The target is an anti-sigma factor antagonist from Streptomyces.

Target sequence: MPFPLPAARCIASVHTHGTGVLVRLCGEIDLATAPDVTAYLDTLSHAGSGELLIDLRQVEFMDGSGVRLLNRARARARGDGRLRLICTDPVTLRLLRHPSLHLWFEILDHLPPPTVPPRTAA

Starting binder sequence: MTDEEKKKALIRKIFREIFIIRVLLANIPDSEVDIDALDQLISDFRYYLNRWPEDRGTIYFEYIRENLEIFEAARRRMG

Computed backbone of the complex, before any changes:
Amino acid sequence: MPFPLPAARCIASVHTHGTGVLVRLCGEIDLATAPDVTAYLDTLSHAGSGELLIDLRQVEFMDGSGVRLLNRARARARGDGRLRLICTDPVTLRLLRHPSLHLWFEILDHLPPPTVPPRTAA
Amino acid sequence: MTDEEKKKALIRKIFREIFIIRVLLANIPDSEVDIDALDQLISDFRYYLNRWPEDRGTIYFEYIRENLEIFEAARRRMG
Repeated sequence: MPFPLPAARCIASVHTHGTGVLVRLCGEIDLATAPDVTAYLDTLSHAGSGELLIDLRQVEFMDGSGVRLLNRARARARGDGRLRLICTDPVTLRLLRHPSLHLWFEILDHLPPPTVPPRTAA
Repeated sequence: MTDEEKKKALIRKIFREIFIIRVLLANIPDSEVDIDALDQLISDFRYYLNRWPEDRGTIYFEYIRENLEIFEAARRRMG
């Protein structure tokens, strides 16, 4: 089933990536814009299954609103699913990696190769 | 820099620091808090709220005002 088209201006694209989903974010994520991103990511959690990759490299600004929605997405991961982030901006990394947060996100500096399903079905 | 550009830059700075300082206040002893950073943030809040009173009632203005009250109470606690 294709993913619904995102209505939020901060979501640049959504694609299948191997057995998971890649969401590219963009623009400014703050108090005013975060609710729409959160709502969209919540719909992906209901749809299933597997890994969620969130690419932050085109995000121009992020504050605590962005950290909270990413942590919500991480907390909603279930089963074999997990959240990984792609982020290279030092200012954004300072927020995500702040030692007093005790939030540890798995953060990559590039898009990883797509995960391939195991050959043995059922 | 235009007045609107200055306002946006200040709001962006304030929003990032609110998150960081609130996390610190919740998780470290008061004696370990960087007082100069807290004082600077309080100063930035007061400057914004006094400079752009026409933003009163907007989501950004009210969020900043609420956090100023929290940070001032924390600062008083530290002597």

All structures and outcomes here are computed predictions, with no affinity measurements behind them.

## Design 1

The binder changes R16->Q/D30->E rank about level with the start, which remains the current lead. On helix 1, glutamine keeps arginine's hydrogen bond to the target's M62 backbone and its packing against F61 and D63, while trading V91 for L95. A positive charge therefore seems dispensable here. Binder position 30, in a loop, makes no lasting target contact with either acid.

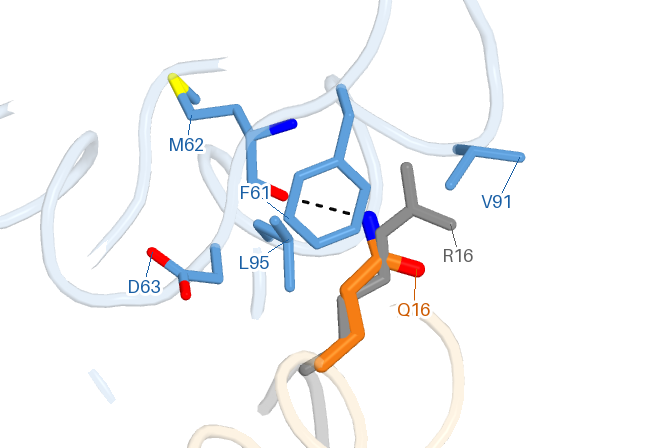
Binder change R16->Q, with the old side chain in gray, the new in orange, and target F61, M62, D63, V91 and L95 in blue. Dashes in these pictures mark polar contacts in a single prediction; some don't hold up in repeat predictions, and the text doesn't count them.

## Design 2

R16->L/E17->R is roughly tied with the current lead by the score and is not kept. Leucine rests against target F61, D63 and L95, but its side chain cannot hydrogen bond to M62; nonpolar packing may offset that loss. Neither residue at binder position 17 engages the target consistently.

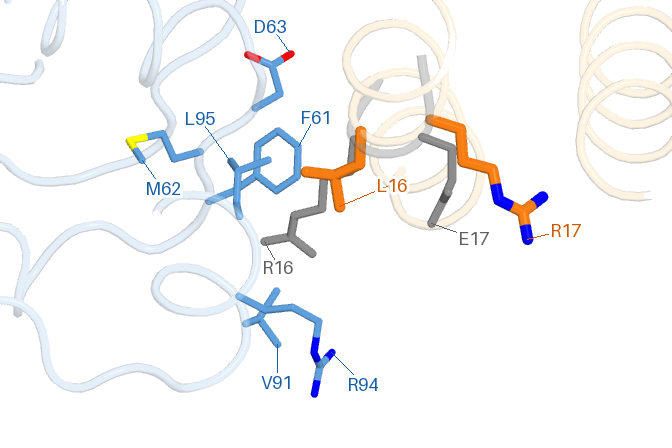
R16->L/E17->R beside target F61, M62, D63, V91, R94 and L95.

## Design 3

F15->L/I20->L outperforms the start in silico and becomes the current lead. On helix 1, F15 touches only target D63, whereas L15 also reaches L31 and F61, suggesting that the smaller side chain fits this hydrophobic patch better. Binder position 20 keeps target H98 but gives up L95. Neither change is tested alone.

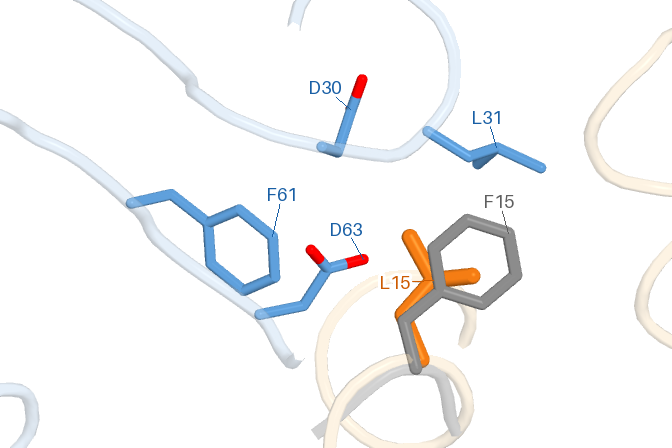
F15->L among target D30, L31, F61 and D63.

## Design 4

R16->Q/L24->D ranks far better than the current lead, and both changes carry forward. Q16 retains target F61 and the M62 backbone bond, exchanging D63 for L95. Further along helix 1, L24 only grazes target S100, while aspartate hydrogen bonds to both H98 and S100. Binder E17 also gains a salt bridge to target R94, and binder V23 now meets H98.

Since R16->Q belongs to a neutral pair in design 1, a better polar match to this target loop is the likelier explanation, though L24->D is not isolated.

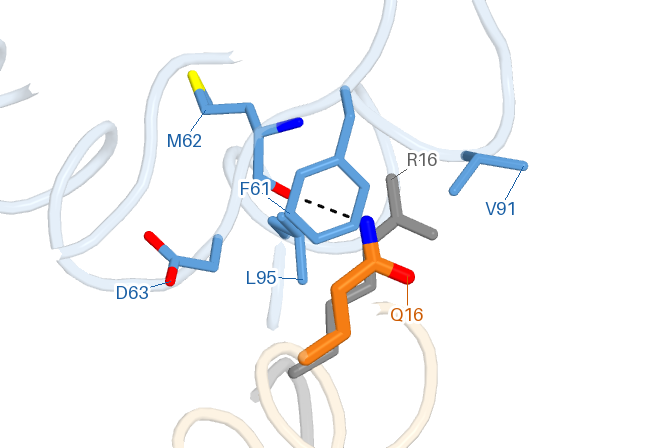
R16->Q with target F61, M62, D63, V91 and L95.

## Design 5

Q16->Y/V23->L is computed to be about neutral, so the current lead stands. Tyrosine adds packing with target V91 and bonds to its backbone instead of M62's. L23 keeps target H98 and S100 but loses L101. Binder L15 picks up target D30 and binder N27 picks up S100, while the binder's E17 salt bridge and D24 hydrogen bonds disappear. Gains and losses may cancel.

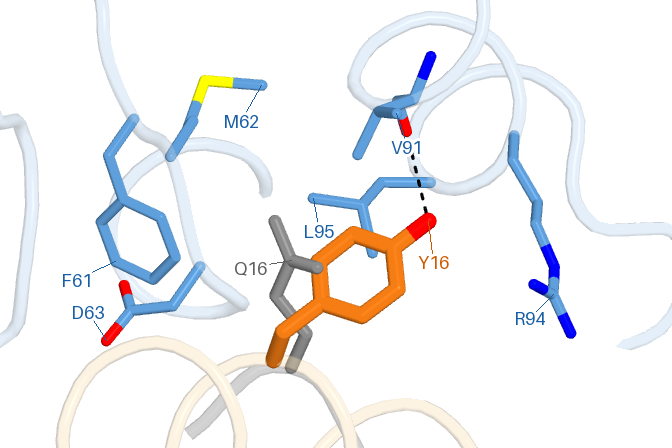
Q16->Y near target F61, M62, V91 and L95.

## Design 6

Y60->L/Y63->S is far inferior by the score and is dropped. In the current lead, both helix 3 tyrosines cover target L31, and Y60 also lies against A32 and hydrogen bonds to target D30. Neither smaller replacement holds a contact. Binder L15 also loses L31 and binder I59 loses A32, suggesting that the rings help seat this whole side of the interface.

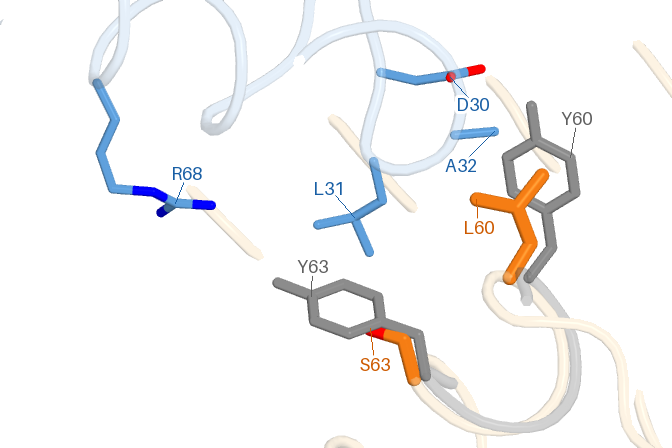
Y60->L/Y63->S with target D30, L31, A32 and R68.

## Design 7

Q16->L/D24->M ranks worse than the current lead and is set aside. Leucine gains target D63 but forfeits the M62 backbone bond, and methionine offers no stable contact in place of aspartate's bonds to H98 and S100. Binder E17 and L20 lose target R94 and L95, respectively. Leucine at 16 is tolerated in design 2, so losing the aspartate is the more plausible cost.

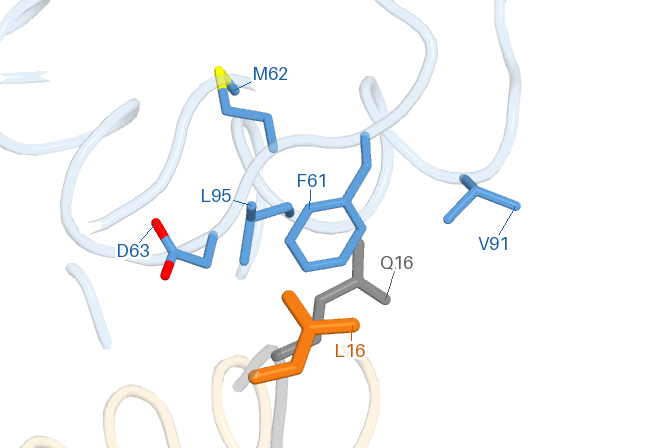
Q16->L beside target F61, M62, D63, V91 and L95.

## Design 8

L15->V/V23->Q is computed to be strongly unfavorable, and the current lead stays. The variant has no reliable placement on the target, so only the old contacts are known. Valine may be too short to span target L31, F61 and D63 as L15 does. Polar glutamine may suit V23's niche against target H98, S100 and L101 poorly.

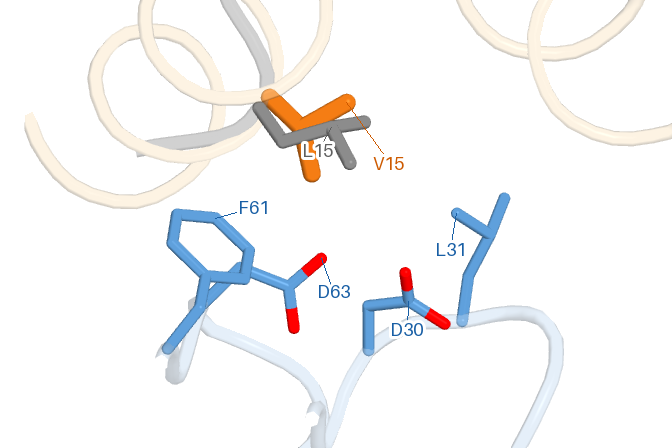
L15->V overlaid on the earlier design's pose, with target D30, L31, F61 and D63.

## Design 9

With R12->F/F19->A, the binder underperforms the current lead by a wide margin in silico, and neither change is kept. Its binding geometry is uncertain. Phenylalanine cannot reproduce R12's salt bridge to target E28, and alanine removes the helix 1 ring that covers target G64, V67, L95 and L101. Either loss could be responsible.

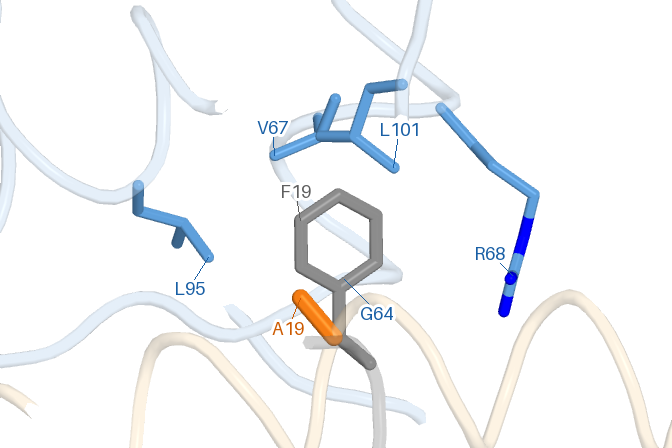
F19->A with target G64, V67, R68, L95 and L101.

## Design 10

V23->L/Y60->W ranks far worse and leaves the current lead in place. Both new side chains keep their predecessors' packing partners, but tryptophan lacks tyrosine's hydrogen bond to target D30. As in design 6, binder L15 and I59 lose target L31 and A32. Because V23->L appears in the neutral design 5, the bulkier ring without a hydroxyl is the stronger suspect.

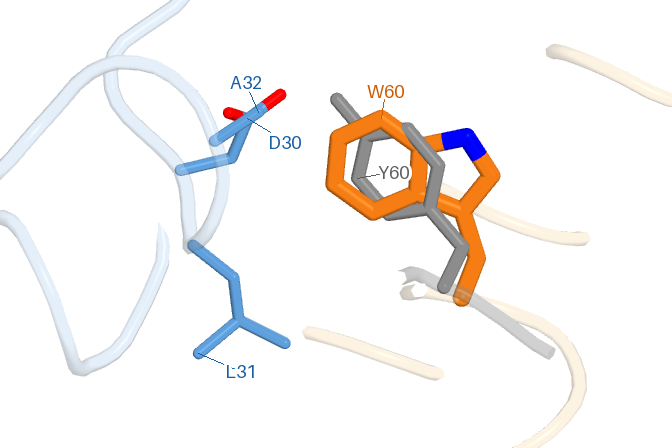
Y60->W against target D30, L31 and A32.

## Design 11

F19->Y/F45->I is superior by the score and takes over as the current lead. Y19 still packs against target G64, V67 and L95, and although it loses L101, it adds a hydrogen bond to the L95 backbone. Binder N27 gains target S100, while binder E17 loses its salt bridge and D24 its bond to target H98.

The new hydroxyl may help by securing the ring. Binder position 45, on helix 2, has no persistent target contact before or after, but an effect through the binder's fold remains possible.

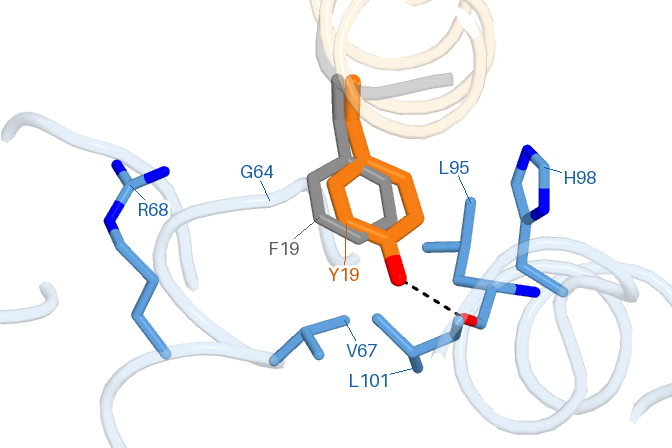
F19->Y among target G64, V67, L95, H98 and L101.

## Design 12

K8->I/I59->L is computed to be highly unfavorable against the current lead and is discarded. No dependable complex emerges. Isoleucine removes the helix 1 charge that pairs with target E28, while leucine alters the branching of a helix 3 side chain fitted against target L31 and A32. Lost charge, altered shape or both may matter.

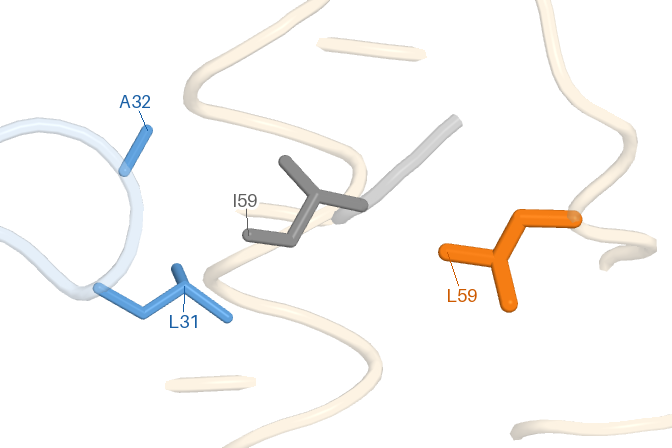
I59->L superimposed on the earlier design's pose, with target L31 and A32.

## Design 13

R12->Y/I59->W greatly underperforms in silico, so the current lead holds. The variant's position on the target is unresolved. Tyrosine might still lie against target F61, but cannot replace arginine's charge pairing with E28. Tryptophan may also crowd target L31 and A32, where I59 fits.

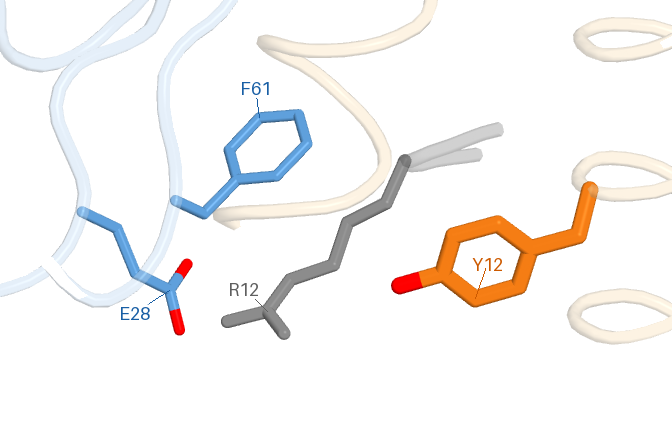
R12->Y placed on the earlier design's pose, beside target E28 and F61.

## Design 14

The pair D24->N/Y60->N is much inferior to the current lead by the score and is not adopted. Without a trustworthy pose, the new contacts are unknown. N24 could in principle preserve aspartate's hydrogen bond to target S100, though without the charge. N60 is probably too short to replace a ring spanning target D30, L31 and A32.

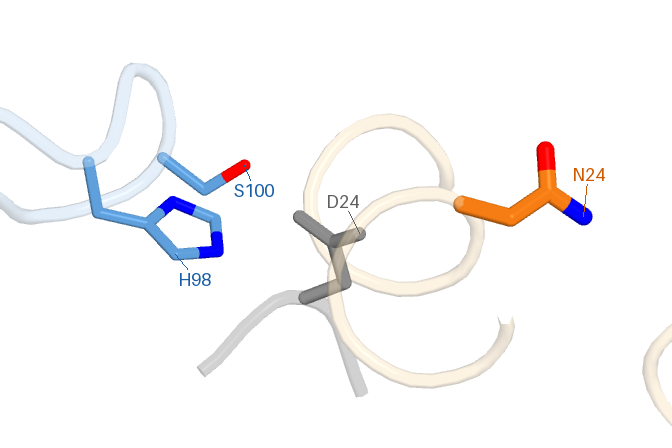
D24->N overlaid on the earlier design's pose, with target H98 and S100.

## Design 15

K8->R/L20->R ranks much worse, and the current lead is unchanged. The prediction settles on no clear arrangement. R8 preserves the charge facing target E28, albeit with a different shape. L20 nestles against target R94, L95 and H98, with a backbone hydrogen bond to H98; arginine there could disrupt packing and repel R94. The two effects are not separated.

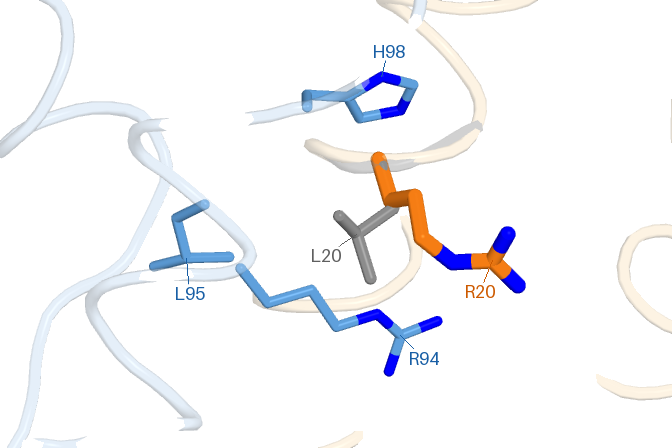
L20->R set on the earlier design's pose, near target R94, L95 and H98.

## Design 16

K8->L/N27->Y underperforms the current lead heavily in silico and is not carried forward. Its docking is too uncertain to interpret. Leucine cannot form K8's salt bridge with target E28. Late in helix 1, N27 touches target S100 and hydrogen bonds to H102, in a spot where tyrosine may be too large.

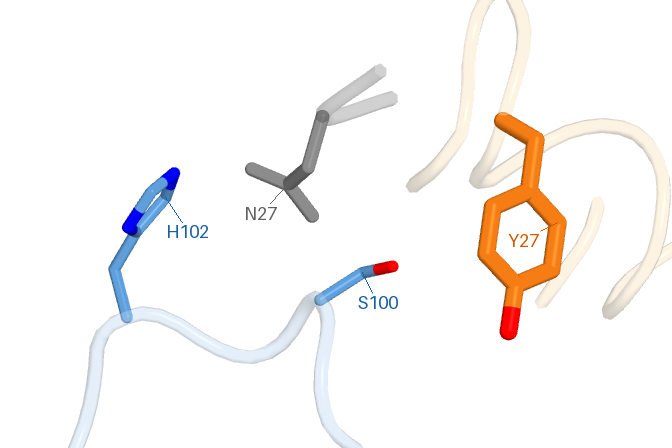
N27->Y superimposed on the earlier design's pose, with target S100 and H102.

## Overall result

Design 11 is the best of the series and ranks far better than the start, with a confidently predicted interface. It carries F15->L/R16->Q/F19->Y/I20->L/L24->D/F45->I.

Final binder sequence: MTDEEKKKALIRKILQEIYLIRVDLANIPDSEVDIDALDQLISDIRYYLNRWPEDRGTIYFEYIRENLEIFEAARRRMG

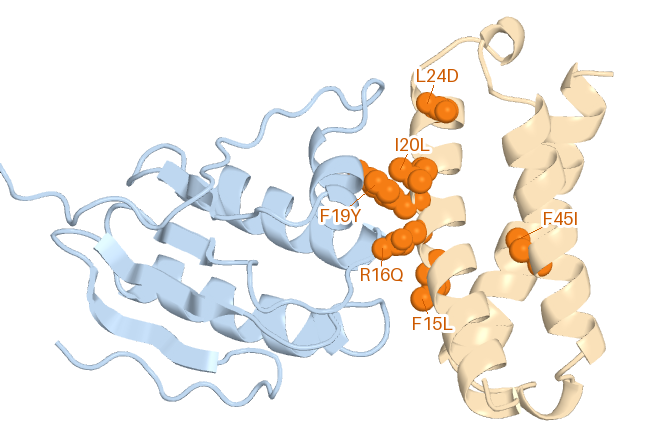
The whole final complex, with the target in pale blue, the binder in pale orange and side chains that differ from the start as orange spheres.

## What the target wants

The predictions favor an interface carried by binder helices 1 and 3, although paired changes leave individual preferences as inferences. On helix 1, they favor positive K8 and R12 facing target E28, and aliphatic L15, L20 and V23 for packing. Y19 combines a ring with a hydrogen bond to the target's backbone, while small polar D24 and N27 meet the target loop around S100 and H102. Position 16 appears tolerant, with glutamine in the best design. On helix 3, I59, Y60 and Y63 cover the target's D30 to A32 loop.

The predictions argue against removing the charges at binder positions 8 and 12, shrinking 15 or 19, putting arginine at 20, making 24 hydrophobic, or adding bulk at 27 or 59. Every design that replaces Y60 ranks far worse, even when the replacement is aromatic.